Shaping a nanobody against MsrA

The starting design was a 114-residue nanobody that sat across helices and a neighbouring loop of its target, the peptide methionine sulfoxide reductase MsrA from the Parcubacteria group. All structures and binding outcomes described here were computed predictions, not measurements.

Target sequence: MRAYQMENKNIHTIVFGGGCFWCTEAVFKMLKGVMSVTPGYAGGVKENPTYEEVSSGKTGYAEVVRIEYDGEKISLRDLLTVFFGTHDPTTPNRQGNDIGSQYRSAVFYTNEEQRNEAEKFIKELNDSAHEGKPVVTDKTA

Starting nanobody: QVQLVESGGGLVQAGGSLRLSCAASGSVTTLNPRGWYRQAPGKQRELVAAIFGEDLVAYADSVKGRFTLSRDNAKNTVYLQMNSLKPEDTAVYYCNVYKGQPYWGQGTQVTVSS

A model of the two together, with the target as the first chain:
């Protein structure tokens, strides 16, 4: 089978949940090196949930954006900086006035390197936080 | 609590320049993203430019190459240098900072005449 090398070289995928995904989508679309930003749902158990089902907060799904990025133009650390800077990662199962597990802070990594970077970044945030509120971001595959 | 004070708006002819300033009070650091949004009459507020961390800046496509976002950490102030202004840049410009939640300035009018 002939592989499309461009698809696997420096193009990576990560998924972020952190509140209303239309707000997050706009910011990421403007970053150099971000190839696509696709809103959706992740982390639940029911396949193909409706918006009403996710909005109930009972399916386990989070509202997310799926990001494809060129690792030569933008780093995962840059994306994490934007992600954690554009929502409150210290409030479980809510984002501001949006209450429910679908609004939780979450990182859905696609490989071990991303997981390690996310864990390191969160540790740095917790180590630097002076107000004492821990980051509660879910980290999952 | 964070308070933001915008200044530098006004009336300018097309092709001209303006520099917007946004001073923040409170404990705002480079970990708190700052930026500028704008809202033209009858339109939704849109992101113009934002700075994250030390130097990662995002620009809307409509302003790339014409607008420059910068900061002065000693004055806790961000600036939007707007060059080659066009009538379609006419809007109320709002600065913001995100610190657990968004904080907004009161807005400053920019009017670009043809």
């Amino acid at each position: 089978m002939r592989a499309y090398q461009m698809e696997n070289k420096n193009i990576h995928t990560i998924v972020f949940g952190g509140g209303c995904f239309w707000c997050t989508e706009a910011v990421f679309k403007m970053l150099k090196g971000v190839m696509s930003v696709t809103p959706g749902y992740a982390g639940g158990v029911k396949e193909n949930p409706t918006y009403e089902e996710v909005s109930s907060g009972k399916t386990g799904y989070a509202e997310v954006v799926r990001i494809e990025y060129d690792g030569e133009k933008i780093s995962l650390r840059d994306l994490l900086t934007v992600f954690f800077g554009t929502h409150d990662p210290t409030t479980p199962n809510r984002q501001g006035n949006d209450i429910g597990s679908q609004y939780r802070s979450a990182v859905f990594y696609t490989n071990e390197e991303q997981r390690n970077e996310a864990e390191k970044f969160i540790k740095e945030l917790n180590d630097s936080a002076h107000e004492g509120k821990p980051v509660v971001t879910d980290k999952t595959a | 609590q964070v308070q933001l004070v915008e200044s530098g708006g006004g009336l300018v002819q097309a092709g001209g320049s303006l520099r917007l300033s946004c001073a923040a009070s409170g404990s705002v650091t480079t970990l708190n993203p700052r930026g500028w949004y704008r809202q033209a009459p009858g339109k939704q507020r849109e992101l113009v430019a934002a700075i994250f961390g030390e130097d990662l800046v995002a620009y809307a496509d409509s302003v790339k190459g014409r607008f420059t976002l910068s900061r002065d950490n000693a004055k806790n102030t961000v600036y939007l240098q707007m060059n080659s202004l066009k009538p379609e840049d006419t809007a109320v410009y709002y600065c913001n900072v995100y610190k657990g939640q968004p904080y907004w300035g009161q807005g400053t009018q920019v009017t670009v005449s043809s």

Residues are numbered sequentially along each chain, not by an antibody scheme. From the binder's CDR2, Phe52 rested on target Val27, Val82 and Thr86, Leu56 on target Leu31 and Asp78, and Ala58 on target Met30. Framework Leu47 also covered target Val27 and Met30, and Pro33 of CDR1 met target Gly85. Tyr98 of CDR3 lay along target Gly85, Thr86 and His87 and hydrogen-bonded to the backbone of Asp88.

The first mutant, F52N/Y98F, altered the ring on target Val27, Val82 and Thr86 and the tyrosine bonded to target Asp88. Swapped into the starting design, the pair impaired predicted binding. No reliable pose emerged, but losing a hydrophobic ring, a hydroxyl or both could have been responsible.

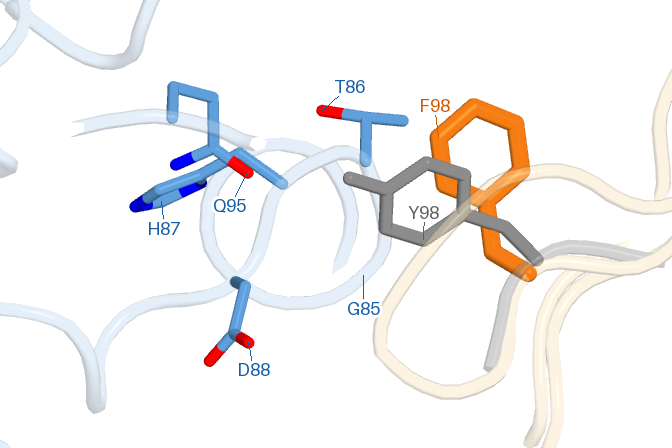
Y98F laid onto the earlier pose, with the old side chain gray, the new one orange, and target Gly85 to Asp88 and Gln95 blue. In every panel, a dashed line is a polar contact in that particular model; some don't hold up in repeat predictions, and the text doesn't count them.

L56M/Y98G replaced the leucine against target Leu31 and Asp78 and removed the side chain lying along target Gly85 to Asp88. Next to the starting design, this mutant was predicted to bind far worse. Its placement was uncertain; glycine may have left a gap and loosened CDR3.

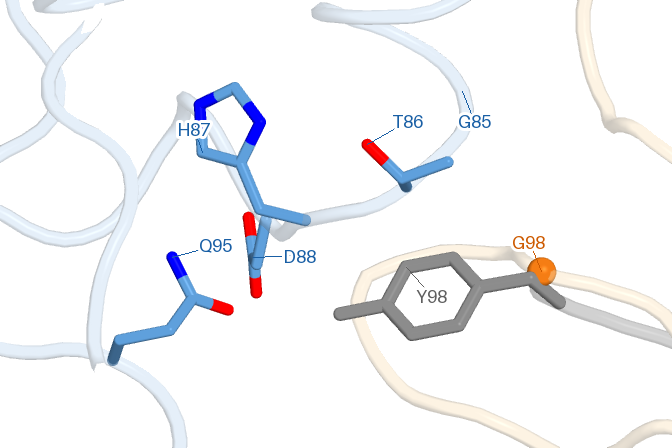
Y98G beside target Gly85 to Asp88 and Gln95.

A58T/Y59T changed Ala58, which sat on target Met30, and Tyr59, which only grazed it. Introducing the threonines sharply decreased predicted affinity and left no trustworthy pose. A branched side chain might not fit where alanine did, though losing the tyrosine could also have mattered.

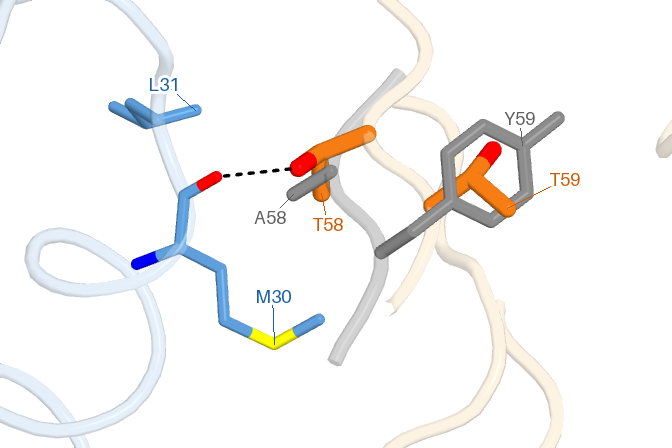
A58T/Y59T near target Met30 and Leu31.

L56N/G100R put an amide at the leucine touching target Leu31 and Asp78, and arginine at a glycine that brushed target Asp88. The mutant was expected to lose much of its affinity. It could not be placed with confidence, so the loss of hydrophobic packing at binder position 56 was only a possible cause.

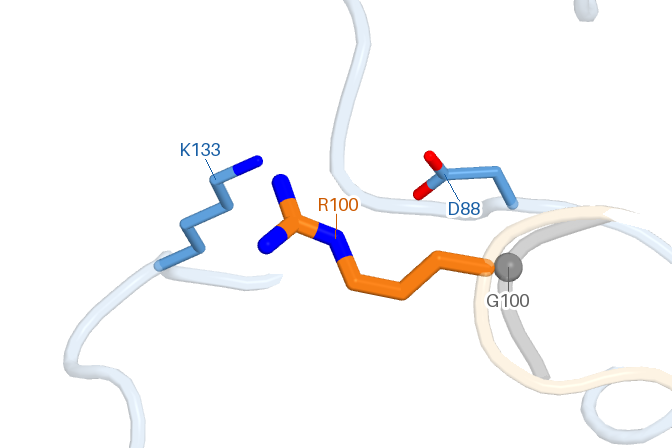
G100R laid onto the earlier pose, with target Asp88 and Lys133.

L56M/Y98F again altered the contacts with target Leu31 and Asp78 and with Gly85 to Asp88. Placed in the starting design, these changes weakened modelled binding, and no dependable pose was found. The setback was smaller than with L56M/Y98G, which differed only at position 98, suggesting that a ring there was worth more than no side chain.

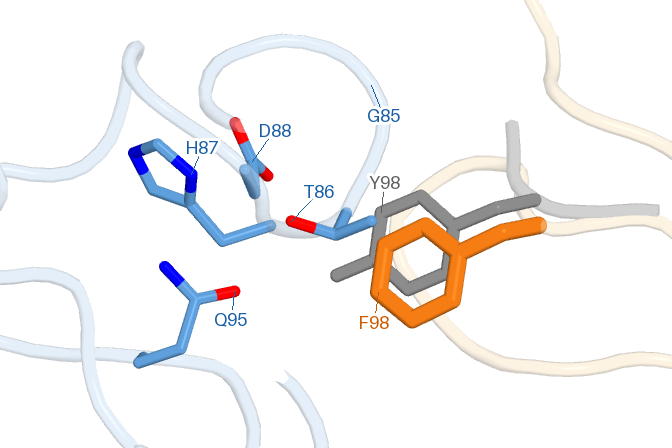
Y98F with target Gly85 to Asp88 and Gln95.

R34M/D55Y replaced two charged residues, in CDR1 and CDR2, neither in lasting contact with the target. Compared with the starting design, this mutant was predicted to bind better, and it became the best design so far. The nanobody shifted, yet neither new residue made a steady contact, so the contacts did not explain the gain.

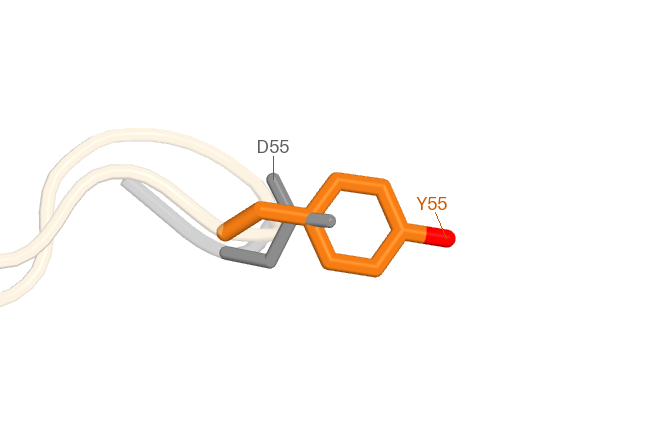
D55Y, with no target residue near enough to draw.

On that background, P33S/Q101E changed the proline on target Gly85 and a CDR3 glutamine with no regular partner. Introducing them left predicted affinity about the same, and the pair was not kept. In a shifted pose, Ser33 only skimmed target Thr81 and Gly85, while Glu101 lay against target Lys133 and hydrogen-bonded to its backbone. Binder Leu31, Phe52 and Tyr98 gained contacts with target Glu124, Gly85 and Phe84, respectively. These gains may have just offset the lost proline packing.

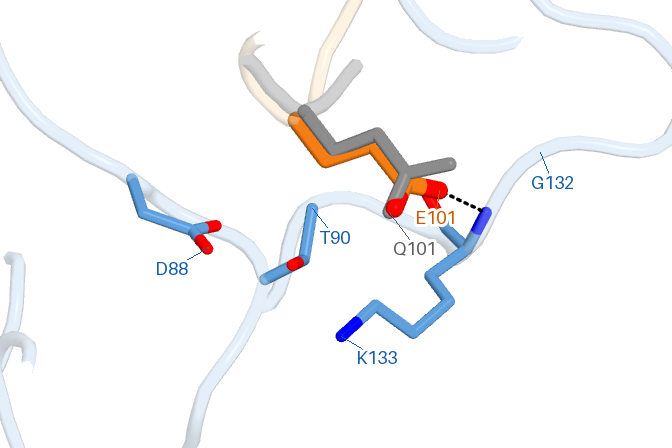
Q101E, with the old binder laid onto the new pose, near target Asp88, Thr90, Gly132 and Lys133.

A50Y/G53S/P102L enlarged Gly53, which lightly touched target Thr81, along with Ala50 and Pro102, which had no stable target contacts. The mutant was predicted to lose a great deal of affinity. No convincing pose was available to show why, though a bulky tyrosine might have crowded the base of CDR2.

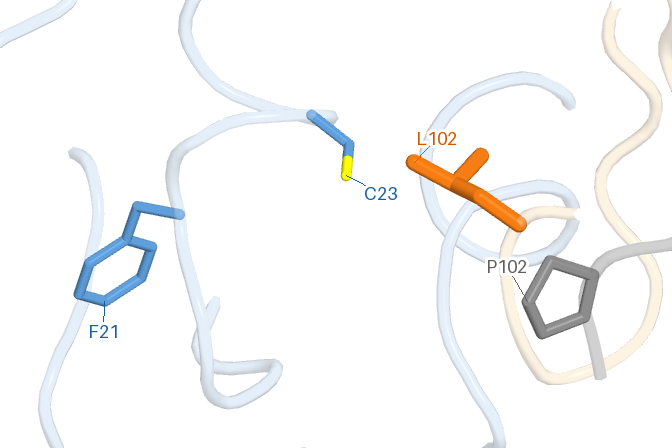
P102L with target Phe21 and Cys23.

L56V/Y59D/Y98D changed Leu56, by then against target Leu31, Ile74 and Asp78; Tyr59, at the edge of target Met30; and Tyr98, on target Thr86. Swapped into the best design so far, they severely impaired computed binding. The pose was unresolved, but carboxylates are costly to bury and probably made poor substitutes for aromatic rings.

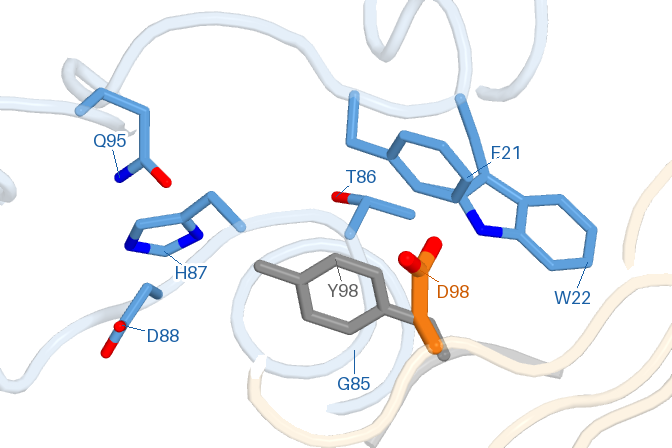
Y98D laid onto the earlier pose, with target Phe21, Trp22 and Gly85 to Asp88.

G53Y/N96L replaced the glycine grazing target Thr81 and a CDR3 asparagine without a consistent target contact. Next to the best design so far, this mutant was predicted to bind worse. Tyr53 settled against target Thr81, and Leu96 found no steady partner. The added contact did not account for the loss, which might have reflected strain within the binder.

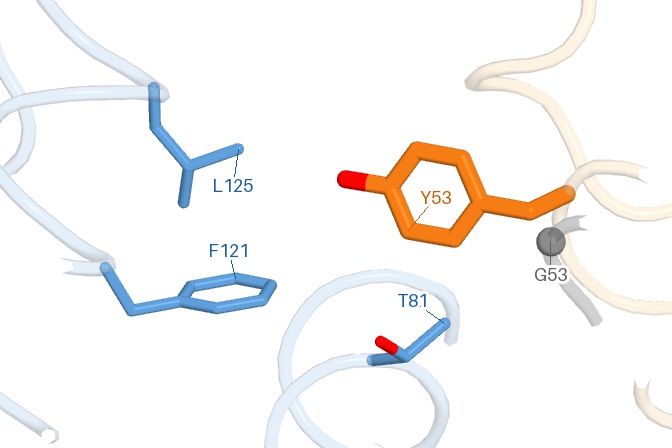
G53Y with target Thr81, Phe121 and Leu125.

F52L/L56I exchanged the hydrophobic residues covering target Val27, Val82 and Thr86 and target Leu31, Ile74 and Asp78. Introducing them greatly decreased predicted affinity, and the binder had no well-defined position. Since both replacements were also hydrophobic, size and shape probably mattered at one or both sites.

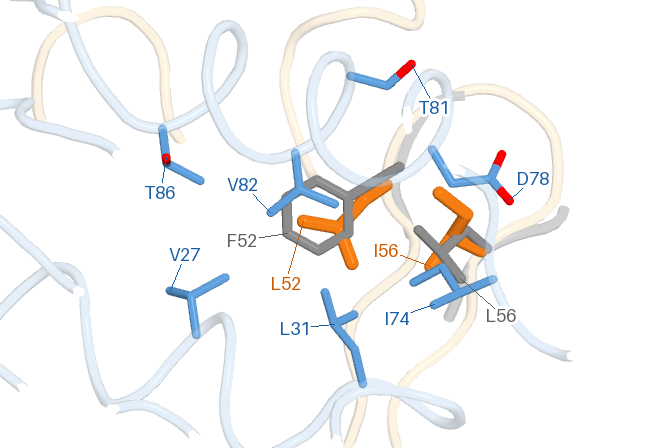
F52L/L56I among target Val27, Leu31, Ile74, Asp78, Val82 and Thr86.

F52V/V97L/Y98H changed the same phenylalanine, the tyrosine sharing target Thr86 with it, and Val97, which had no persistent target contact. The mutant was expected to lose affinity heavily. No credible pose resulted; shrinking both aromatic residues plausibly removed too much packing surface.

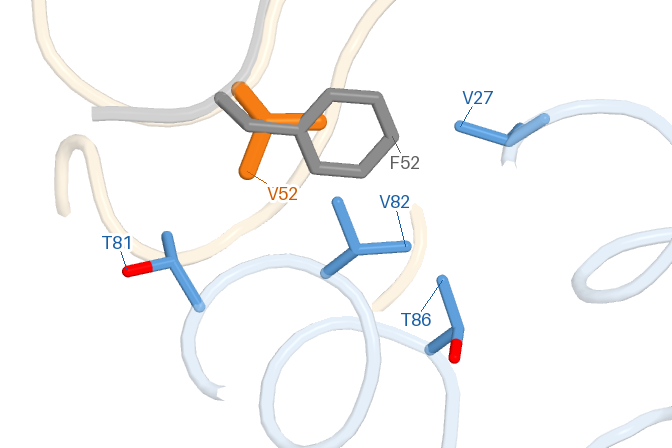
F52V facing target Val27, Thr81, Val82 and Thr86.

G35L/Y98S altered a CDR1 glycine with no regular target partner and, again, the tyrosine on target Thr86. Put into the best design so far, the pair strongly impaired predicted binding. The nanobody moved, with Ser98 just reaching target Gly85 and Leu35 making no lasting contact. Serine was probably too small to stand in for the ring, although the leucine may have contributed.

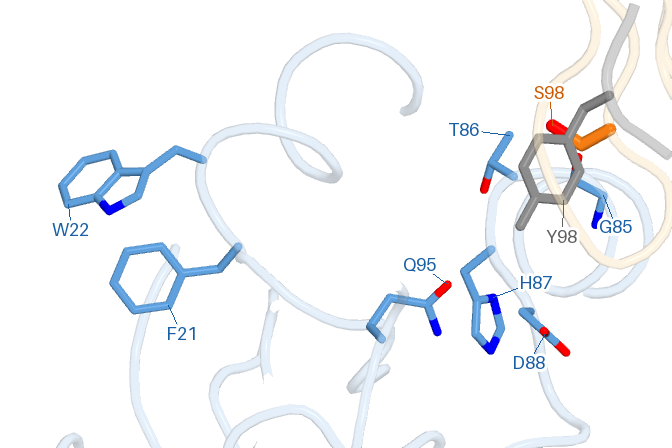
Y98S with target Phe21, Trp22 and Gly85 to Asp88.

P33S/G100R replaced the proline on target Gly85 and the glycine brushing target Asp88. Next to the best design so far, this mutant was predicted to bind better, and both changes were carried forward. In a shifted pose, Arg100 lay against target Asn126 and Val135 and hydrogen-bonded to the backbone of Leu125, Asn126, Ala129, Glu131, Gly132 and Lys133. Ser33 only skimmed target Thr81 and Gly85, while binder Leu31, Phe52 and Pro102 picked up target Glu124, Gly85 and Asp88, respectively.

Arginine likely suited this site because the end of a helix and the turn after it expose carbonyl oxygens to hydrogen-bond donors. Neither change was tested alone, however. G100R had fared badly alongside L56N in the starting design, so any benefit apparently depended on the rest of the interface.

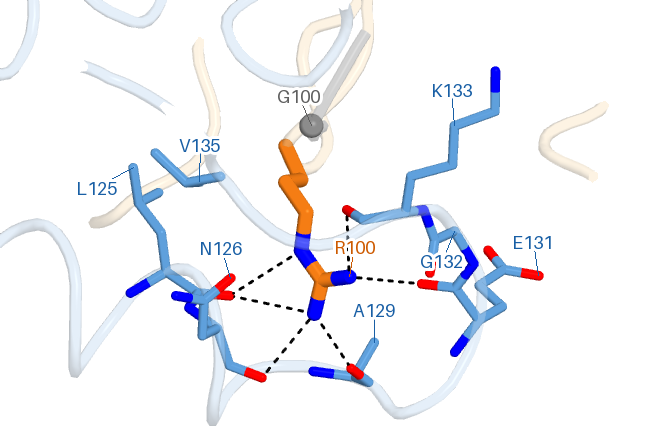
G100R, with the old binder laid onto the new pose, among target Leu125, Asn126, Ala129, Glu131 to Lys133 and Val135.

V28I/N32S/Y59I changed two CDR1 residues lacking steady target contacts and the tyrosine grazing target Met30. Introducing them increased predicted affinity, and all three were kept. Ile28 and Ser32 still had no stable partners, and Ile59 remained at the fringe of target Met30, but binder Leu56 now reached target Val82. The benefit may have been indirect and could not be assigned to any one change.

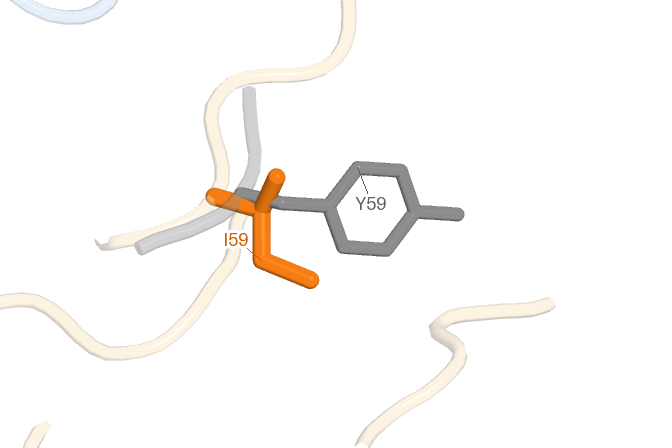
Y59I, with no target residue close enough to show.

That mutant was the best overall, carrying V28I/N32S/P33S/R34M/D55Y/Y59I/G100R. It was predicted to bind far better than the start, with moderate confidence in the modelled interface.

Final nanobody: QVQLVESGGGLVQAGGSLRLSCAASGSITTLSSMGWYRQAPGKQRELVAAIFGEYLVAIADSVKGRFTLSRDNAKNTVYLQMNSLKPEDTAVYYCNVYKRQPYWGQGTQVTVSS

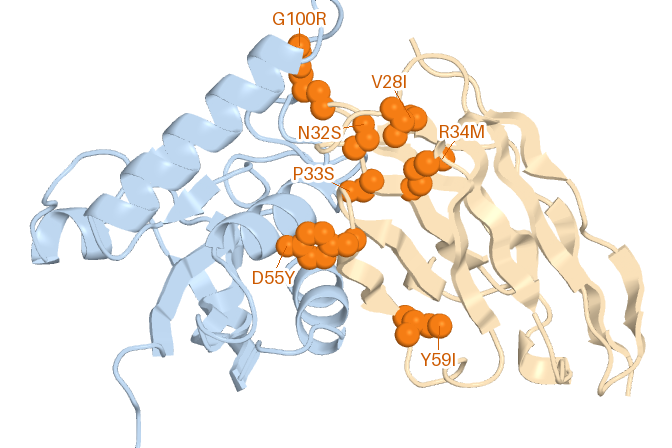
The final complex, with the target pale blue, the binder pale orange and side chains that differ from the start as orange spheres.

For this target, the predictions favored a closely fitted hydrophobic patch: binder Leu47 on target Val27 and Met30, a small Ala58 on target Met30, an aromatic Phe52 on target Val27, Val82, Gly85 and Thr86, and Leu56 on target Asp78 and Val82. They also favored a tyrosine at binder position 98 along target Gly85 to His87, finally bonded to the His87 backbone, and a long hydrogen-bond donor, Arg100 in company with Ser33, reaching the target backbone at Asn126 and Glu131 to Lys133. Around these, binder Leu31 met target Phe121, Glu124 and Leu125, Pro102 rested on target Asp88, and Tyr55 ended up hydrogen-bonded to target Asp78.

The predictions disfavored every combination that replaced binder Phe52, Leu56, Ala58 or Tyr98, even conservatively, and those that enlarged Gly35, Ala50 or Gly53, though none of these changes was tried alone. They favored keeping the central contacts intact and varying the residues around them.